# Substitutions in a nanobody designed against Enhancer of rudimentary homolog

The target was Enhancer of rudimentary homolog from Mesangiospermae.

Target sequence: MTRRNPSPPSPSLPHFSSSSLKVSATNDSLSSSLNMANRHTIILMQTSQNRSTRTFMDYDSISQAMDGICGLYERKLKDLNPANQNITYDIADLYNFIDGLADMSALVYEHSIQAYLPYDRQWIKQRTLQHLRRMAH

Starting nanobody, numbered sequentially rather than by an antibody scheme: QVQLQESGGGLVQAGGSLRLSCAASGSISSFELLGWYRQAPGKQRELVAVIHKNWEFEADSVKGRFTISRDNAKNTVYLQMDSLRPEDTAVYYCNAILMRHKLDLYWGQGTQVTVSS

This is the structural model for those sequences.
């Protein structure tokens, strides 16, 4: 699976802001009162062996979390290659980025049990692939 | 089959401390997730703190004040609650999750924490 810059050949630098939890007219905005006490998807990430690099990122959905993870890798690529106007990568490159993290997992809220369920790095890799495939069509 | 029993709740003044314990009837060393949730009257149950593998973290609302820990030899999970506030008043529930071939989900019965001003 290869992901070209998933956007059309727009020349702008369209950083999709993953922090845009602004409420589009979607179920996300309509269910905001139900999500105030519990975030849906939490990504736990440690980028190096130093525990001070531990962080977490909150998202309103699995899809937004996967987009956020892909965005982290795309930002890294842009920083490494600032002269390139178009960034492309395949799924193996993204997997190498994910596998290079010292630790990674996800907690996903499940309403039917009112609890978070843990998911490992392999699950995250599978979900990013599904996300990229959906974006390519 | 694991049973979870919370203890250590009670009435405490604001600024005070409590330590909640969650004793398991079996080994907790293999659980994927060990956590504390709380539910105040009229509100949804919310996550307070969780242990996942070697990660220990607390929700933003209690970060810096609450600390989750465990003692695998005693099969017990703890929640140290410091600098308590009236908004911390709730029933606190212990939670444990094992995911092998199926989801094994365990909840305790809850312990009341009441923080007076």
């Amino acid at each position: 699976m290869t992901r070209r810059n998933p956007s059309p050949p727009s020349p702008s630098l369209p950083h999709f802001s993953s922090s845009s939890l602004k409420v589009s007219a979607t179920n996300d905005s309509l269910s905001s009162s139900l999500n105030m006490a519990n975030r849906h998807t939490i990504i736990l990430m440690q980028t190096s062996q130093n525990r001070s690099t531990r962080t977490f990122m909150d998202y309103d959905s699995i899809s937004q979390a996967m987009d956020g993870i892909c965005g982290l890798y795309e930002r890294k690529l842009k920083d490494l290659n600032p002269a390139n106007q178009n960034i492309t990568y395949d799924i193996a490159d993204l997997y190498n980025f994910i596998d290079g993290l010292a630790d990674m997992s996800a907690l996903v809220y499940e309403h039917s049990i009112q609890a978070y369920l843990p998911y490992d790095r392999q699950w995250i890799k599978q979900r990013t692939l599904q996300h990229l495939r959906r974006m390519a069509h | 089959q694991v049973q979870l029993q919370e203890s250590g709740g009670g009435l405490v003044q604001a600024g005070g401390s409590l330590r909640l314990s969650c004793a398991a009837s079996g080994s907790i060393s293999s659980f994927e997730l060990l956590g504390w949730y709380r539910q105040a009257p009229g509100k949804q149950r919310e996550l307070v703190a969780v242990i996942h593998k070697n990660w220990e973290f607390e929700a933003d609302s209690v970060k810096g004040r609450f600390t989750i820990s465990r003692d695998n030899a005693k099969n017990t999970v703890y929640l140290q609650m410091d600098s308590l506030r009236p908004e911390d008043t709730a029933v606190y529930y212990c939670n444990a999750i094992l995911m092998r071939h199926k989801l094994d989900l365990y909840w305790g019965q809850g312990t009341q924490v009441t923080v007076s001003s």

All structures and binding outcomes here were computed, and experiments might show something different.

## Round 1: E32F and V50I

The binder's Glu32, in CDR1, grazed target Pro118, and its Val50, in CDR2, grazed target Leu107. For E32F with V50I, the predicted verdict was a loss.

Phe32 and Ile50 each packed against those same partners, but the binder shifted and its Met99 left target Pro118. The added bulk may have displaced the binder, though neither substitution was tested alone. The starting sequence remained the working design.

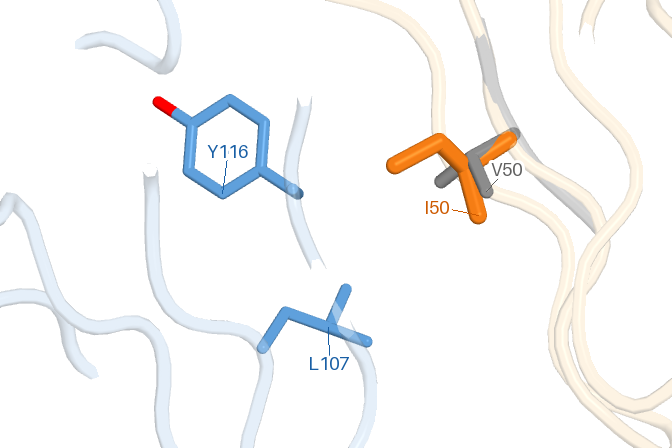
V50I near target Leu107 and Tyr116, with the old binder laid onto the new pose, the old side chain gray, the new one orange and target residues blue. Throughout, dashed lines are the polar contacts of just the one model drawn; the text counts only contacts that most of the models share.

## Round 2: N54D and N95Y

The binder's Asn54, in CDR2, made a backbone hydrogen bond to target Arg54, while its Asn95, in CDR3, just reached target Ala115. Once N54D and N95Y were made, the modelled interaction was undermined, and both were dropped.

Asp54 formed salt bridges with target Arg51 and Arg54. Tyr95 only brushed target Ala115 and Tyr116, and binder Tyr37 stopped packing against the latter. The bulky tyrosine may have cost more than the charge pairing returned.

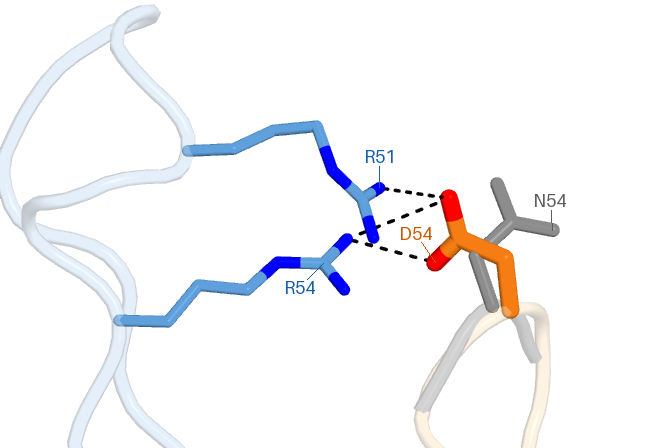
N54D beside target Arg51 and Arg54, with the old binder laid onto the new pose.

## Round 3: H52K

The binder's His52, in CDR2, hydrogen-bonded to target Ser105 and rested against Leu107 and Pro118. With H52K, affinity was expected to stay about where it was, and the working design kept histidine.

Lys52 lay against target Ser105 and Pro118 without the hydrogen bond, while binder Leu33 picked up target Leu107 and Tyr116. That bond therefore seemed replaceable, perhaps by nearby packing.

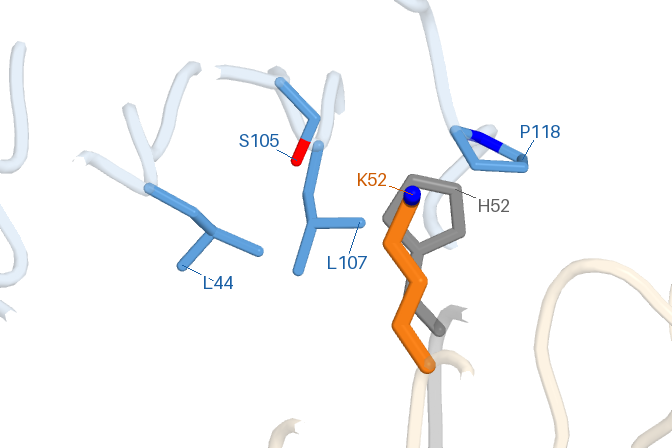
H52K among target Leu44, Ser105, Leu107 and Pro118.

## Round 4: L33R and L105F

The binder's Leu33, in CDR1, sat against target Pro118, and its Leu105, in CDR3, against target Ile113. In terms of predicted binding, L33R with L105F was a large step backward from the working design.

Both contacts survived, and Arg33 also reached target Leu107 and hydrogen-bonded to the backbone of Tyr116. These contacts did not explain the loss. One possibility was the cost of stripping water from arginine in a nonpolar patch with no opposite charge.

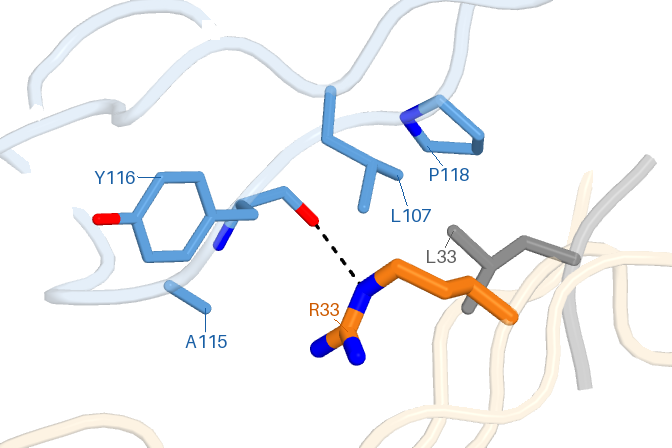
L33R with target Leu107, Ala115, Tyr116 and Pro118.

## Round 5: E32K and H52S

E32K reversed the charge of a binder residue at the edge of target Pro118, and H52S shortened the one touching target Ser105, Leu107 and Pro118. Introducing the pair sharply lowered predicted binding.

The variant could not be placed reliably on the target, so there were no new contacts to interpret and no way to divide the blame.

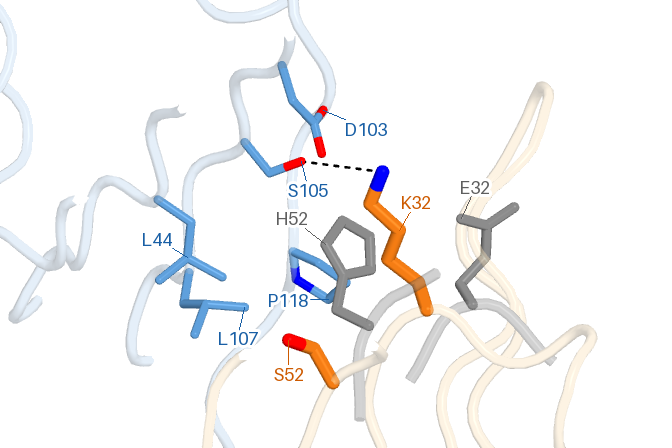
H52S and E32K with target Leu44, Asp103, Ser105, Leu107 and Pro118.

## Round 6: L33P and H52Q

The binder's Leu33 and His52 both leaned on target Pro118, and the histidine also engaged target Ser105 and Leu107. Set against the working design, L33P with H52Q was predicted to underperform.

Pro33 still met target Pro118, but Gln52 only skimmed the histidine's three partners. Binder Val50 gained packing with target Leu107, and binder Glu56 a salt bridge with target Arg54. Looser contact at position 52, or proline's restriction of the CDR1 backbone, may have outweighed those additions.

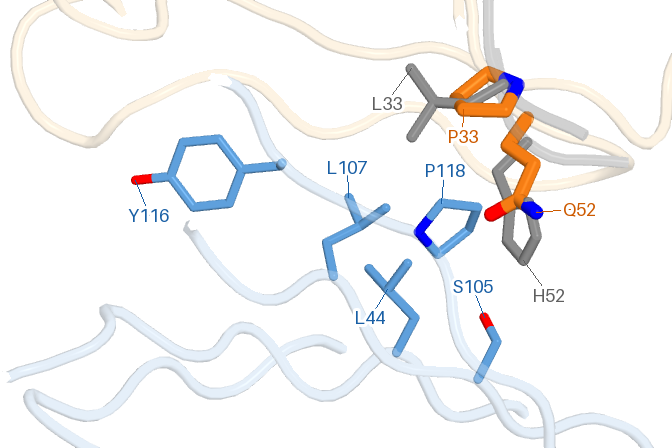
H52Q and L33P with target Leu44, Ser105, Leu107, Tyr116 and Pro118.

## Round 7: H52A and M99P

H52A removed the binder ring that met target Ser105, Leu107 and Pro118, while M99P replaced a CDR3 contact with that same proline. The computed verdict was roughly neutral, and neither was kept.

Neither new residue touched the target consistently, and binder Trp55 lost target Met45, Gln46 and its hydrogen bond to Asp103. Other packing may have compensated: binder Glu32 settled against target Pro118, and binder Leu33 and Trp55 against target Leu107.

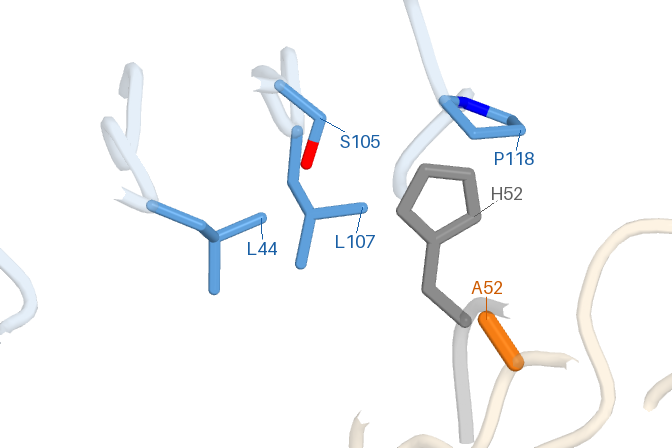
H52A with target Leu44, Ser105, Leu107 and Pro118.

## Round 8: V50D

The binder's Val50 made only glancing contact with target Leu107. Once V50D was made, the predicted interaction was severely undermined.

No dependable pose emerged to explain why. A carboxylate may have been poorly tolerated beside the target's leucine, or may have disturbed the nanobody's own packing.

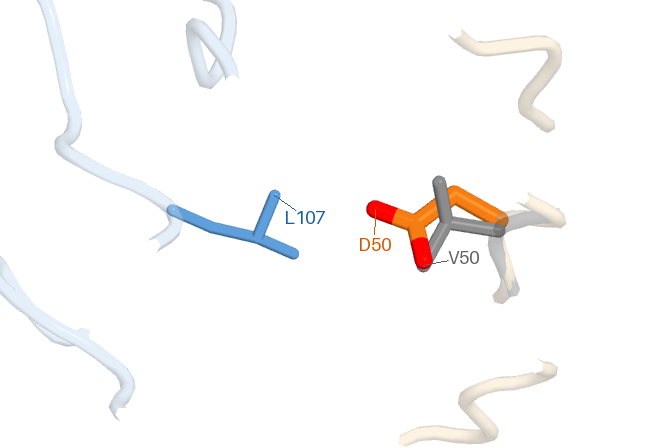
V50D near target Leu107, with the variant laid onto the earlier design's pose.

## Round 9: K53N and N54R

In CDR2, the binder's Lys53 lightly touched target Asp103, and its Asn54 made a backbone hydrogen bond to target Arg54. With K53N and N54R, affinity was expected to decrease.

Asn53 had no lasting contact, and the new arginine merely brushed target Arg54. The binder moved, and among several rearrangements its Trp55 lost target Leu44 and Met45. Charge offered a plausible reason, since the pair removed a positive group near an acid and added one near an arginine.

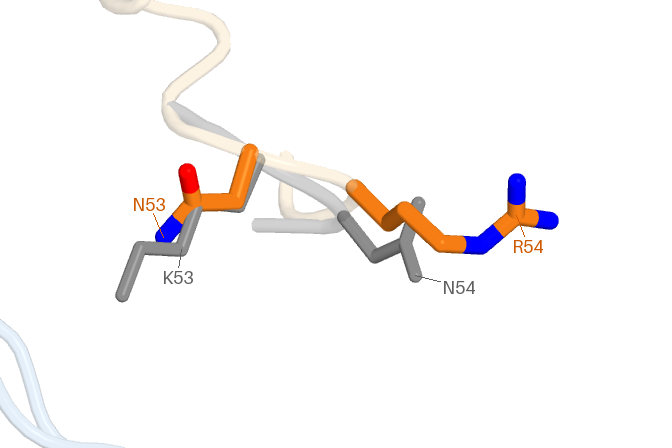
N54R and K53N, with the old binder laid onto the new pose and no target residue close enough to draw.

## Round 10: L33T

L33T put a smaller, branched side chain where the binder's Leu33 had rested on target Pro118. In terms of predicted binding, it was an improvement, and it entered the working design.

Thr33 kept that contact, and binder Glu32 joined it. Binder Lys53 gained a hydrogen bond to target Ser105, and binder Met99 reached target Leu117. Threonine probably let its neighbours settle closer while still holding the proline itself.

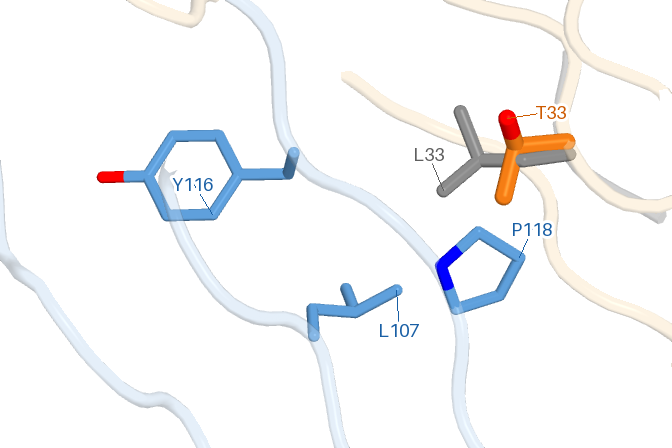
L33T with target Leu107, Tyr116 and Pro118.

## Round 11: N54D and F57Y

In CDR2, the binder's Asn54 hydrogen-bonded to target Arg54, and its Phe57 lay against target Ile42 and Phe56. Introducing N54D and F57Y raised predicted binding, and both were carried forward.

Asp54 formed salt bridges with target Arg51 and Arg54, though it sat near the like charge of target Asp103. Tyr57 kept the ring's packing and added a hydrogen bond to target Asp58. Binder Met99 lost target Leu117 and Tyr119. Either substitution could have supplied the gain, but the result suggested that N95Y had been the liability in round 2, albeit in a different background.

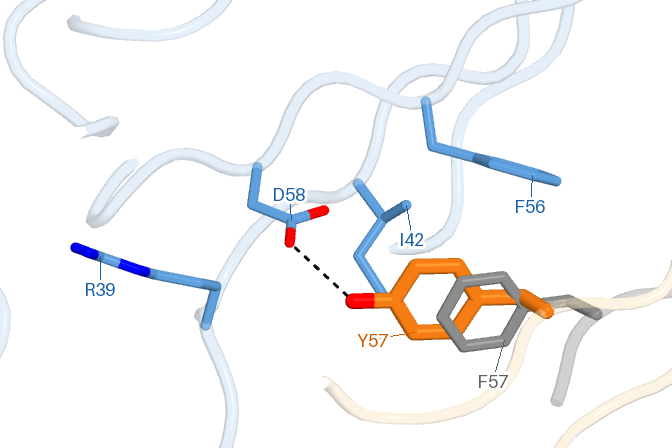
F57Y with target Arg39, Ile42, Phe56 and Asp58.

## Round 12: W55D

The binder's Trp55, in CDR2, spread across target Leu44, Met45, Gln46, Arg54, Phe56 and Asp103, hydrogen-bonding to the last. Compared with the working design, W55D fell short in the prediction.

Asp55 packed only against target Leu44 and brought a negative charge near target Asp103. The pose changed, breaking the links from binder Lys53 to target Ser105 and, as a salt bridge, from binder Asp54 to target Arg54. Lost surface and repulsion probably both contributed.

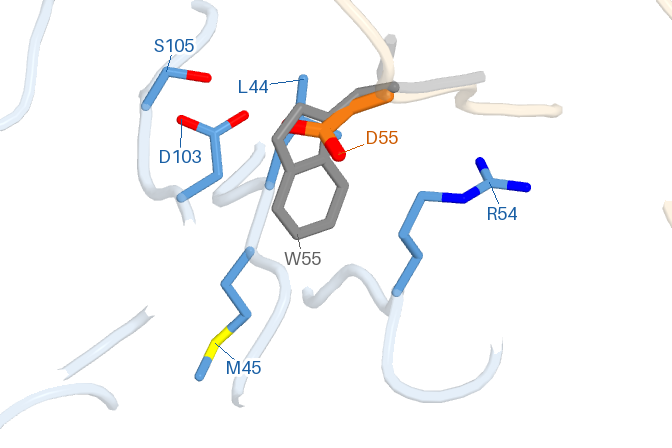
W55D with target Leu44, Met45, Arg54, Asp103 and Ser105, the old binder laid onto the new pose.

## Round 13: I97P

The binder's Ile97, in CDR3, pressed against target Leu117. For I97P, the predicted verdict was a heavy loss.

Pro97 still met that leucine, but the binder repositioned. Its Glu32 left target Pro118, and its Leu47 and Lys53 lost hydrogen bonds to target Asn38 and Ser105, respectively. Proline restricts backbone angles and lacks an amide hydrogen, so it may have distorted the base of CDR3.

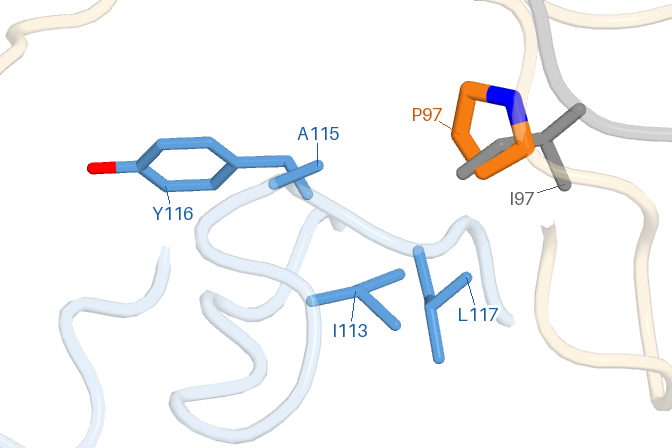
I97P with target Ile113, Ala115, Tyr116 and Leu117.

## Round 14: W55Y and L103T

The binder's Trp55 covered the patch around target Leu44 and Asp103, while its Leu103, in CDR3, touched target Leu117. Once W55Y and L103T were made, the modelled interaction weakened.

Tyr55 retained target Leu44, Met45 and Arg54 but lost Gln46, Phe56 and Asp103, including the hydrogen bond. Thr103 made no stable contact, and binder Lys53 lost its bond to target Ser105. Reduced coverage at either substituted position could have explained the decline.

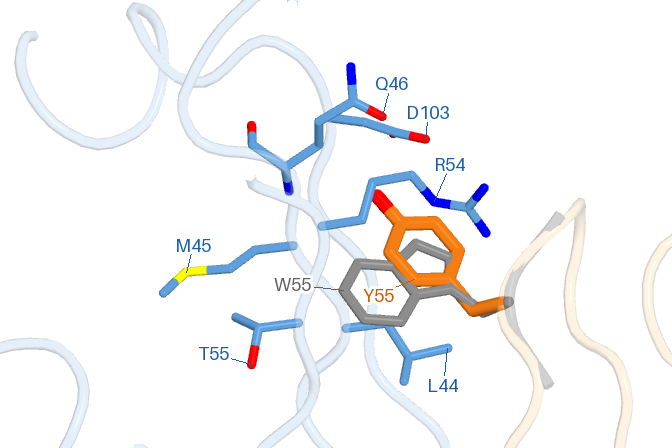
W55Y with target Leu44, Met45, Gln46, Arg54, Thr55 and Asp103, the old binder laid onto the new pose.

## Round 15: H52L and L103P

The binder's His52 now touched target Leu44, Leu107 and Pro118 and hydrogen-bonded to Ser105, while its Leu103 lay on target Leu117. With H52L and L103P, affinity was expected to increase, and both joined the working design.

Leu52 kept all three nonpolar partners without the hydrogen bond, and Pro103 held target Leu117. The pose shifted, and binder Leu47 lost its backbone bond to target Asn38. Leucine may have suited the greasy patch better, or proline may have steadied CDR3; their contributions could not be separated.

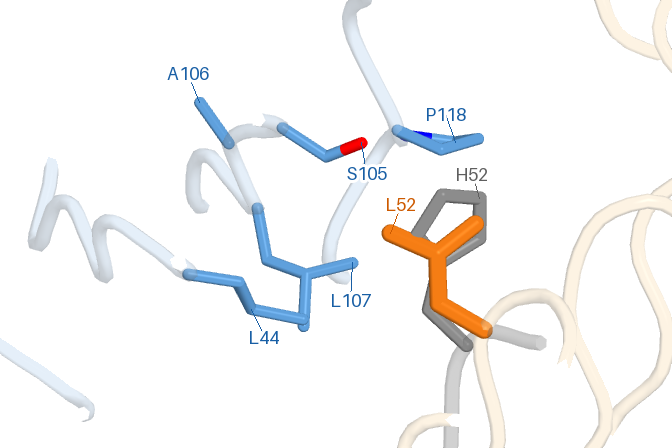
H52L with target Leu44, Ser105, Ala106, Leu107 and Pro118.

## Round 16: E58W and M99E

The binder's Glu58, in CDR2, had no persistent partner on the target, whereas its Met99 rested on target Pro118. In terms of computed binding, E58W with M99E was a major step backward.

Trp58 reached target Thr2 and Phe56, but binder Trp55 lost that phenylalanine. Glu99 scarcely met target Pro118, and although binder Arg100 now did, binder Leu52 lost both it and target Leu44. The new tryptophan may have competed with established packing, and glutamate may have suited the proline's surface poorly.

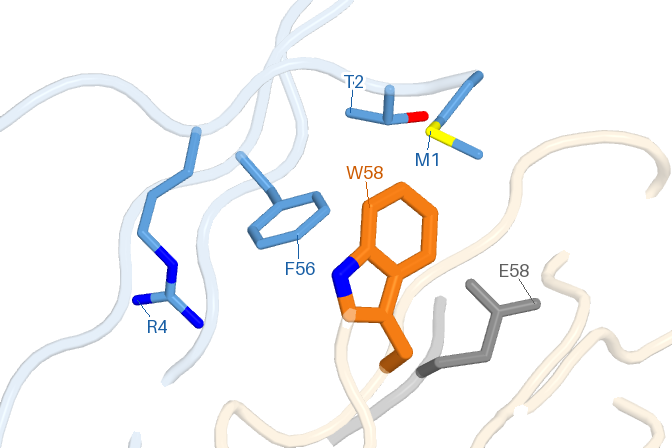
E58W with target Met1, Thr2, Arg4 and Phe56.

## Round 17: L105N

The binder's Leu105 lay against target Ile113. Introducing L105N left predicted binding essentially intact, and the working design kept leucine.

Asn105 made the same contact, suggesting that this position could accept a polar side chain of similar size.

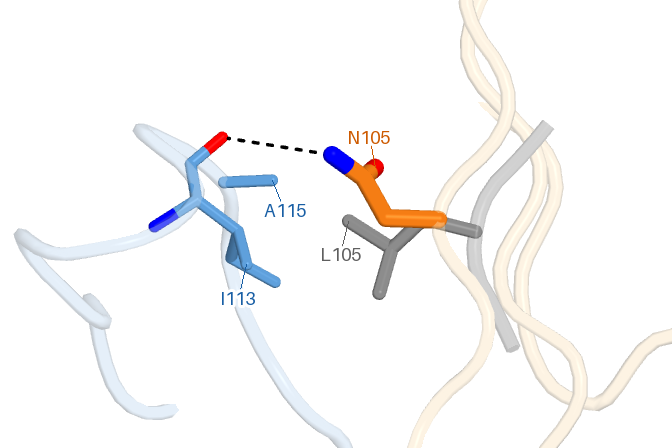
L105N with target Ile113 and Ala115.

## Round 18: T33A and L105A

The binder's Thr33 and Leu105 touched target Pro118 and Ile113, respectively. Set against the working design, T33A with L105A was predicted to underperform by a wide margin.

Ala105 still reached target Ile113, but Ala33 had no steady partner. The binder shifted, its Glu32 and Leu52 lost target Pro118 and Leu44, respectively, and its Lys53 lost a salt bridge to target Asp103. This pattern pointed toward position 33 having become too small, although L105A could not be cleared.

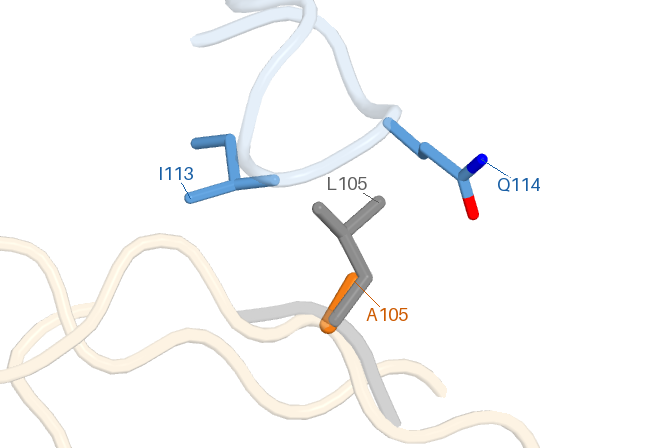
L105A with target Ile113 and Gln114, the old binder laid onto the new pose.

## The final design and what the predictions favored

The best design came from round 15 and carried L33T, H52L, N54D, F57Y and L103P. It was predicted to bind far better than the starting nanobody, with a confidently modelled interface.

Final sequence: QVQLQESGGGLVQAGGSLRLSCAASGSISSFETLGWYRQAPGKQRELVAVILKDWEYEADSVKGRFTISRDNAKNTVYLQMDSLRPEDTAVYYCNAILMRHKPDLYWGQGTQVTVSS

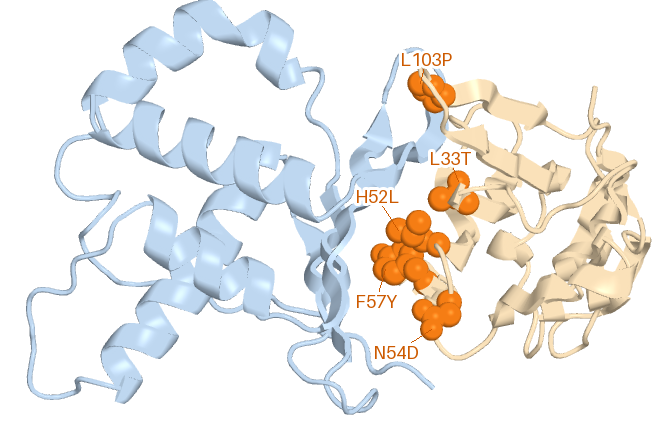
The whole final complex, with the target pale blue, the binder pale orange and side chains that differ from the start as orange spheres.

The predictions favored a CDR2 that combined broad packing with matched polar groups. Binder Trp55 covered the target strands around Leu44 and bonded to Asp103, and neither smaller replacement reproduced that reach. Binder Leu52 fitted against target Leu44, Leu107 and Pro118, where a hydrogen-bonding side chain was dispensable. Around them, the favored design paired binder Lys53 with target Asp103 and Ser105, binder Asp54 with target Arg51 and Arg54, and binder Tyr57 with target Ile42, Phe56 and Asp58.

Along the target's stretch from Ile113 to Pro118, the predictions favored close, mostly uncharged contacts. Threonine at binder position 33, against target Pro118, was the only substitution to improve the prediction alone. The binder's Ile97 and Pro103 met target Leu117, its Met99 met target Pro118, and its position 105 accepted leucine or asparagine against target Ile113. Binder framework residues Tyr37, Leu47 and Trp107 covered target Ala115 and Tyr116 but were never varied.

The predictions disfavored aspartate at binder positions 50 and 55 and proline at 97. With less certainty, because the substitutions came in pairs, they also argued against arginine, proline or alanine at 33, arginine at 54, glutamate at 99 and bulky rings at 58 or 95. Several variants gained a local contact and still fared worse, so a new contact had to be weighed against what the rest of the interface gave up.